# Mutating a minibinder against O-succinylbenzoic acid–CoA ligase

The surface covered by this binder includes an exposed strand, a proline-rich loop leading into a helix, and a nearby loop with charged side chains. It belongs to O-succinylbenzoic acid–CoA ligase from Actinomycetes, an enzyme of menaquinone biosynthesis.

Target sequence: MVRTYGMSETSGGCVYDGVPLDGVRLRVLAGGRIAIGGATLAKGYRNPVSPDPFAEPGWFHTDDLGALESGDSGVLTVLGRADEAISTGGFTVLPQPVEAALGTHPAVRDCAVFGLADDRLGQRVVAAIVVGDGCPPPTLEALRAHVARTLDVTAAPRELHVVNVLPRRGIGKVDRAALVRRFAGEADQ

Starting 66-residue binder: MISLYVNDDDEYKELAELLFNKDGVSFSSREDEDGNYYGKIKGDYTDEDLKEIMKIFKKYEERRKQ

A model of the two together, with the target as the first chain:
Amino acid sequence: MVRTYGMSETSGGCVYDGVPLDGVRLRVLAGGRIAIGGATLAKGYRNPVSPDPFAEPGWFHTDDLGALESGDSGVLTVLGRADEAISTGGFTVLPQPVEAALGTHPAVRDCAVFGLADDRLGQRVVAAIVVGDGCPPPTLEALRAHVARTLDVTAAPRELHVVNVLPRRGIGKVDRAALVRRFAGEADQ
Amino acid sequence: MISLYVNDDDEYKELAELLFNKDGVSFSSREDEDGNYYGKIKGDYTDEDLKEIMKIFKKYEERRKQ
Repeated sequence: MVRTYGMSETSGGCVYDGVPLDGVRLRVLAGGRIAIGGATLAKGYRNPVSPDPFAEPGWFHTDDLGALESGDSGVLTVLGRADEAISTGGFTVLPQPVEAALGTHPAVRDCAVFGLADDRLGQRVVAAIVVGDGCPPPTLEALRAHVARTLDVTAAPRELHVVNVLPRRGIGKVDRAALVRRFAGEADQ
Repeated sequence: MISLYVNDDDEYKELAELLFNKDGVSFSSREDEDGNYYGKIKGDYTDEDLKEIMKIFKKYEERRKQ
């Protein structure tokens, strides 16, 4: 199975297993944002948007964060989305690696990771989980220890919500904005 | 809303099992800056729910005194 990376602005798939097609250029900008250039680009949006991801001529600035391995002839790894990144205690935490780590816990049937405003940290890392049938709900402490086996402890959730279902949109993508709206508020302070 | 420090794993598990299947009610836990864990019970819990919550608190009351 080949992992495909692409979008409408690049006329569909343009990077396969991290390797760009001929004529496709990749950059990782300051801050980790992926930019895509080359012959597959759309020329821009008909209706202006702000900020304009086509503002740099010849490049589409994606909302994705990634790493480009120079030793592998520019193999791209997509790490997550910039608008979902959690800035906590001066670190940047992406939800997707944390969700992957939580998903290996036997009691976690489904999970989502997101950031909430925090007076001390800027944002705190928050997890919402659906507990597997017949499993006891895991404690926050147990889940933090589980995540810390594979990720830096700063990435481990500092707040846990046990829920019966996660909000989803379209083809089943987790609606993190809905989770942020649901769990943000004065009562959480 | 009900806030409590969750220092007893058995107390946490009983509260979570009581509450996570109840529509309109959530039980969450959070780590504070000193590394202590506390919980919050939020939402439309009923008087019957509150009665069951208080039974759990009383069950573990003696452990908290030690």

Every binding verdict here is computed from predicted structures, and nothing is measured. Each mutant is made from the incumbent, the best design so far, and compared with it.

At the start, the binder's first helix lies over target P137 to T139, while its second strand pairs with the backbone of target R158 and L160. All target residues discussed are numbered above 100; lower numbers belong to the binder.

## 1. F to W at position 27

Changing F to W at position 27 makes the binder's predicted binding far better. In the second strand, F27 only grazes target L160, H161 and V162. W27 rests against target P137 and V162 and forms a backbone hydrogen bond with V162, so the larger ring plausibly bridges the target's loop and strand. The pose shifts, moving binder F20 from target V162 to G134 and C135. This mutant becomes the incumbent.

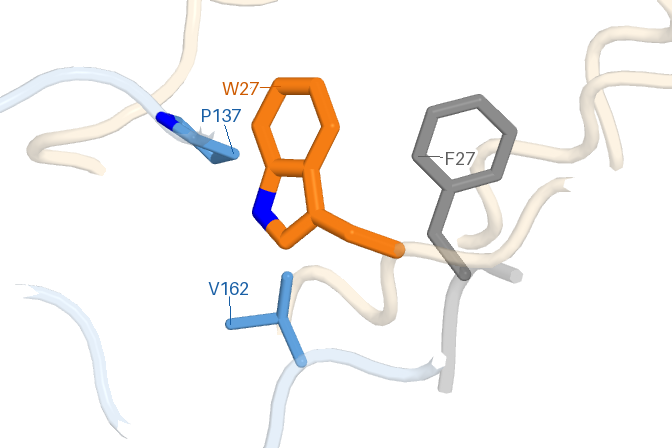
F to W at position 27 near target P137 and V162, with the old side chain gray, the new one orange and target residues blue. Only one of the repeated predictions is pictured each time, with dashes for its possible hydrogen bonds; the text counts only contacts that most of the models share.

## 2. S to M at position 29, K to L at position 42

The predicted affinity with S to M at position 29 and K to L at position 42 trails the incumbent's by a wide margin. S29 pairs its backbone with target L160, while K42, in the third strand, has no lasting target contact. The mutant cannot be placed reliably on the target, so contacts cannot apportion the loss.

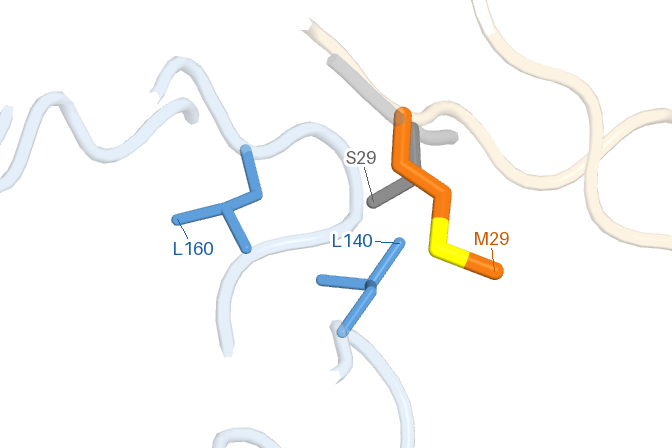
S to M at position 29, with target L140 and L160.

## 3. F to R at position 20

Given F to R at position 20, the binder is expected to bind far worse. F20, in the first helix, lies against target G134, C135 and P136. R20 keeps the P136 contact and hydrogen-bonds to the G134 backbone, but a flexible, charged chain probably covers this loop less well than a ring. Binder residues 32 to 34 also lose contacts with target R158, L121 and R120.

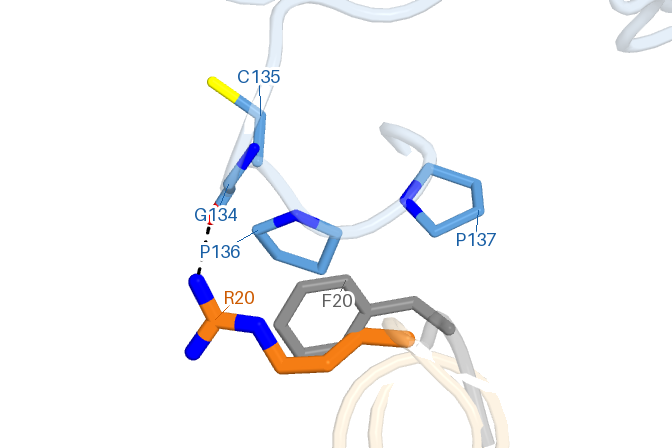
F to R at position 20, with target G134, C135, P136 and P137.

## 4. A to S at position 16, S to L at position 29

The computed effect of A to S at position 16 with S to L at position 29 is strongly detrimental. In the incumbent, helix residue A16 touches target P137 and S29 pairs with target L160. Added polarity against proline or added bulk in the strand could be responsible, but no dependable pose emerges and neither mutation is isolated.

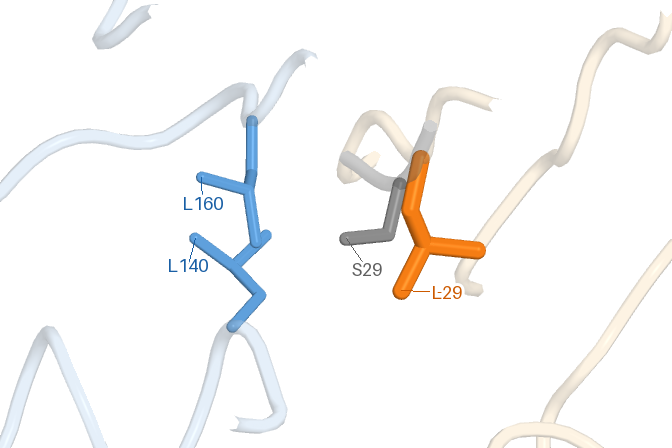
S to L at position 29, with target L140 and L160.

## 5. Y to H at position 12, E to D at position 31

With Y to H at position 12 and E to D at position 31 installed, the design is predicted to be a far inferior binder. Helix residue Y12 brushes target P138 and T139. Strand residue E31 forms a salt bridge with target R144 and pairs with the R158 backbone. The mutant's placement is too uncertain to show what becomes of these contacts.

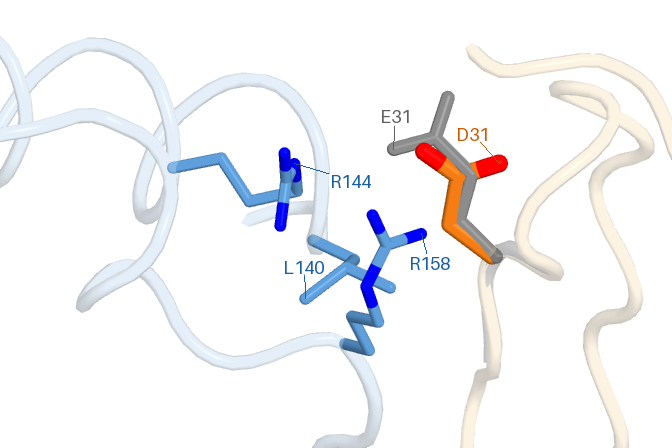
E to D at position 31, with target L140, R144 and R158.

## 6. S to A at position 29

If S to A at position 29 goes ahead, the incumbent remains by far the better predicted binder. A29 keeps the backbone bond to target L160. Elsewhere, E31 gains a salt bridge to target R158 and Y37 meets target L140, while D32, E33 and D34 lose contacts with target R158, L121 and R120, respectively. Those losses may matter, though the local contacts do not explain why removing a hydroxyl costs so much.

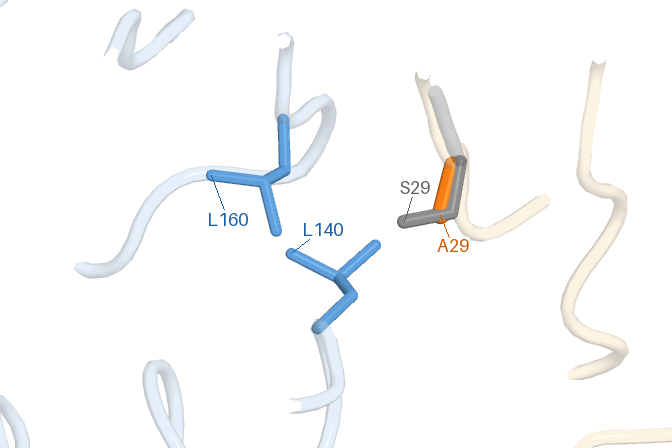
S to A at position 29, with target L140 and L160.

## 7. S to M at position 29

On its own, S to M at position 29 makes modelled binding worse. M29 retains the bond to target L160 and adds packing against T139 and L140, and the neighboring R30 and E31 gain salt bridges. However, D32 loses its bond to target R158, and E33 loses its R120 salt bridge and L121 contact. The extra bulk may unsettle the end of the strand.

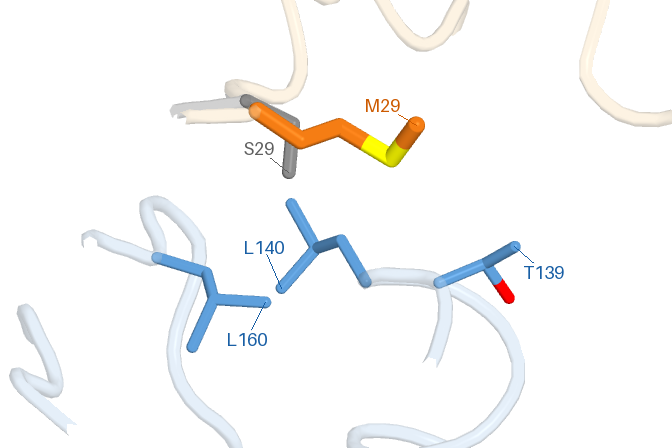
S to M at position 29, with target T139, L140 and L160.

## 8. Y to S at position 5, D to L at position 9

The computed affinity with Y to S at position 5 and D to L at position 9 falls below the incumbent's. Position 5, in the first strand, makes no consistent target contact either way. In the helix, L9 still touches target E141 and removes a pairing of like charges, but R30 loses its salt bridge to target D118. Position 9 may prefer a polar group, or Y5 may support the fold; this mutant cannot distinguish them.

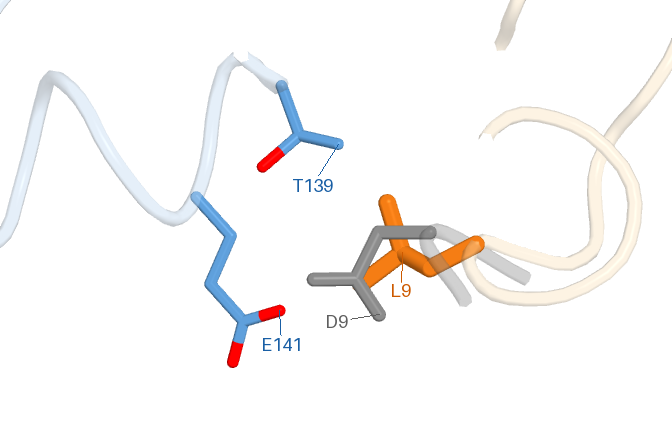
D to L at position 9, with target T139 and E141.

## 9. E to D at position 31

Given only E to D at position 31, the binder is expected to bind worse. The shorter acid keeps both the salt bridge to target R144 and the backbone bond to R158, and it also touches L140. These contacts leave the decline unexplained.

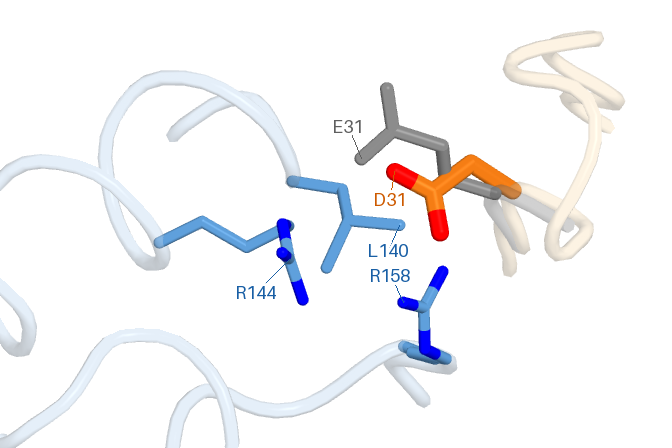
E to D at position 31, with target L140, R144 and R158.

## 10. S to A at position 29, E to I at position 31

The predicted effect of S to A at position 29 with E to I at position 31 is strongly favorable. I31 gives up the salt bridge, nestles against target L140, R144 and R158, and adds another hydrogen bond from its backbone to R158. A29 also touches L140 and stays paired with target L160, although R30 loses its bridge to target D118.

Since A29 alone is unfavorable, I31 accounts for the turnaround in that background. Isoleucine favors strands and probably suits the nonpolar surface formed by leucine and the arginine stems. Whether A29 helps alongside it is untested. Both mutations are carried forward.

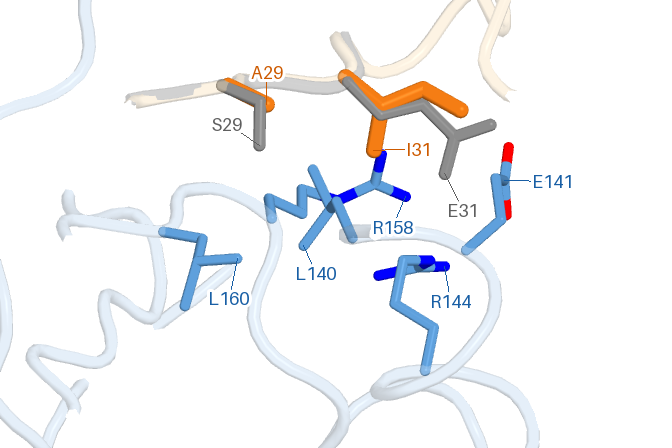
E to I at position 31 and S to A at position 29, with target L140, E141, R144, R158 and L160.

## 11. R to S at position 30

With R to S at position 30 installed, the design is modelled as a much weaker binder. Strand residue R30 lies against target R124 and E159, whereas S30 scarcely reaches L140, R158 and E159. D9 also loses its bond to the target E141 backbone, and E33 leaves target L121. Arginine's reach, and its charge near E159, apparently outweigh any repulsion from R124.

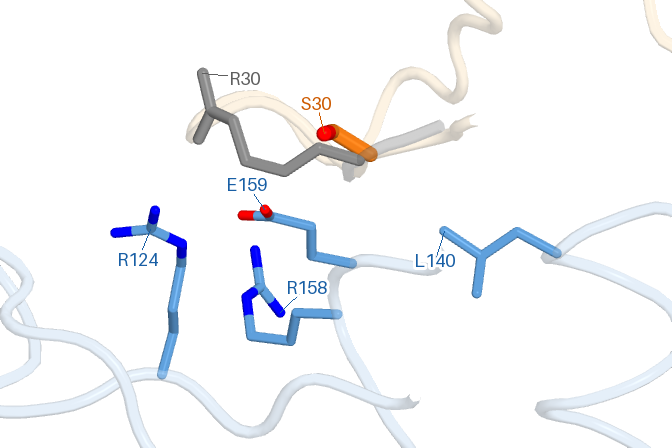
R to S at position 30, with target R124, L140, R158 and E159.

## 12. W to L at position 27

If W to L at position 27 is made, the incumbent keeps a large lead in predicted binding. L27 only skims target L160 to V162, losing the packing against P137 and V162 and the V162 backbone bond. Helix residues D9 and E17 lose contacts too. Like phenylalanine, leucine seems too small to span this site.

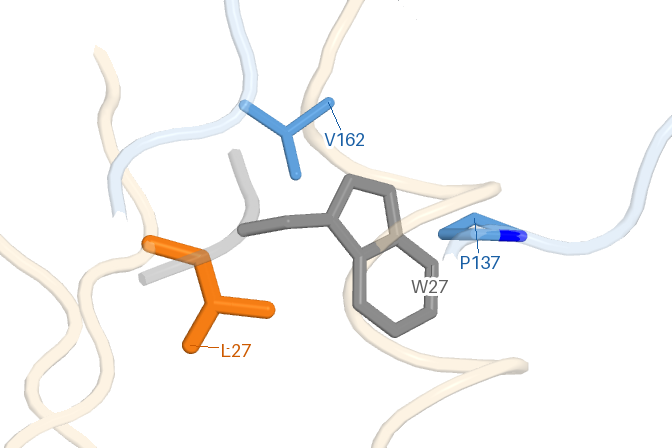
W to L at position 27, with target P137 and V162.

## 13. D to E at position 9, I to E at position 31

Combining D to E at position 9 with I to E at position 31 makes predicted binding far worse. E9 still hydrogen-bonds to target T139, but loses the bond to the E141 backbone and sits near that residue's negative charge. E31 forms salt bridges with target R144 and R158 but leaves L140. This fits a preference for nonpolar packing at position 31, though either mutation could contribute.

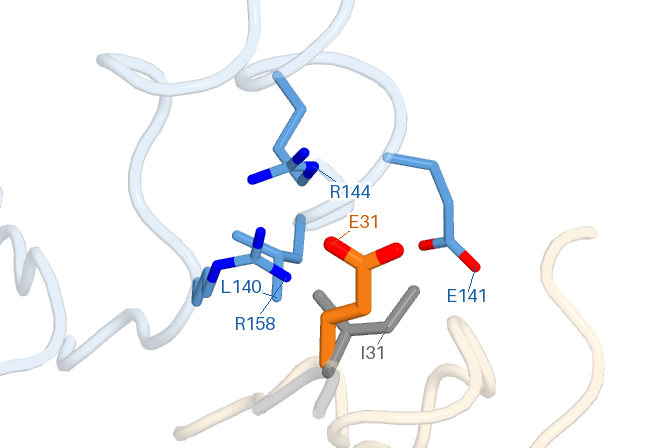
I to E at position 31, with target L140, E141, R144 and R158.

## 14. D to M at position 32, E to K at position 33

The modelled affinity with D to M at position 32 and E to K at position 33 lags far behind the incumbent's. At the strand's end, M32 loses the backbone hydrogen bond that D32 makes to target R158. In the following loop, E33 touches target R120 and L121 and forms a salt bridge with R120, whereas K33 merely grazes D119. Repulsion between lysine and R120 is plausible, but the two mutations are not separated.

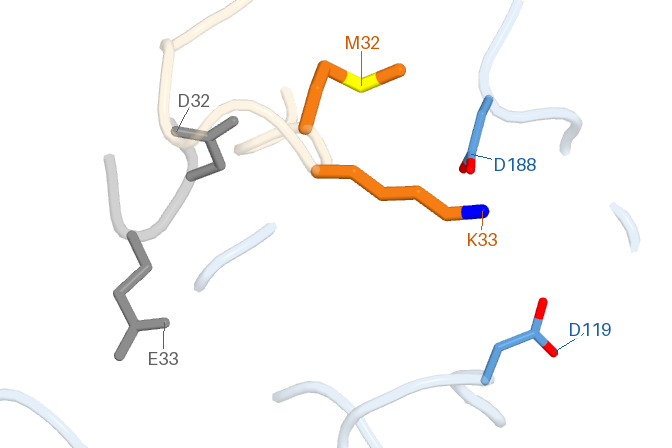
E to K at position 33 and D to M at position 32, with the old binder laid onto the new pose and target D119 and D188 drawn.

## 15. E to Y at position 33

Given E to Y at position 33, the binder is expected to bind better. Y33 stays against target R120 and L121 without the salt bridge, suggesting that a broad ring suits these side chains better than an acid does. Elsewhere, A16 gains contact with target P137, and I31 trades packing against target R144 and R158 for E141. The mutation is kept.

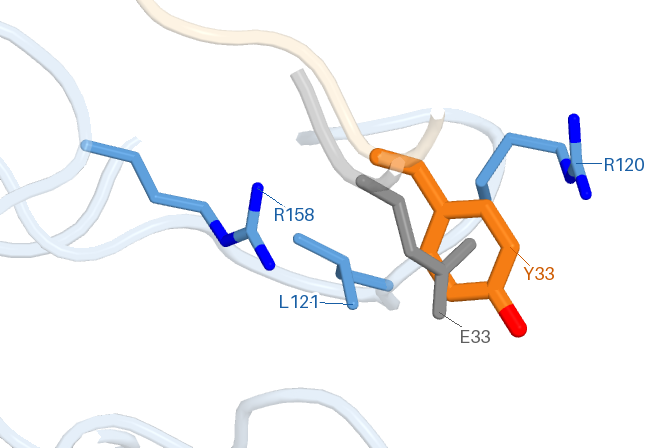
E to Y at position 33, with target R120, L121 and R158.

## The resulting design and what the target favors

The best design overall is mutant 15, carrying W27, A29, I31 and Y33. Its interface is modelled with confidence, and its predicted binding is far better than that of the starting design.

Final sequence: MISLYVNDDDEYKELAELLFNKDGVSWSARIDYDGNYYGKIKGDYTDEDLKEIMKIFKKYEERRKQ

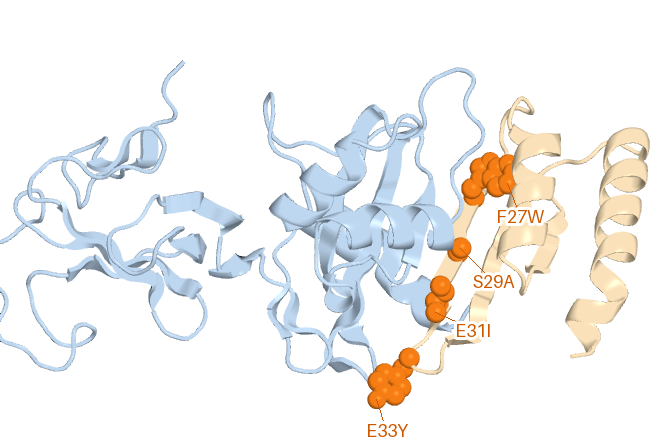
The whole final complex, with the target pale blue, the binder pale orange and side chains that differ from the start as orange spheres.

The predictions favor a binder strand paired with the backbone of target R158, L160 and V162. Along it, they favor tryptophan at position 27 to reach target P137 and V162, a long arginine at 30 beside target E159, and nonpolar isoleucine at 31 against target L140. Position 29 does best when small, with alanine succeeding only alongside I31. In the following loop, aromatic Y33 covers target R120 and L121 while D34 supplies a salt bridge to R120. On the helix, the favored design keeps aromatic F20 against target G134 to P136, and D9 hydrogen-bonded to target T139 and the E141 backbone.

The predictions argue against smaller side chains at 27 or 30, bulk at 29, arginine at 20 and acids at 31, and less certainly against lysine at 33. Although this surface is rich in arginine, they favor well-fitted nonpolar or aromatic packing over salt bridges at positions 31 and 33.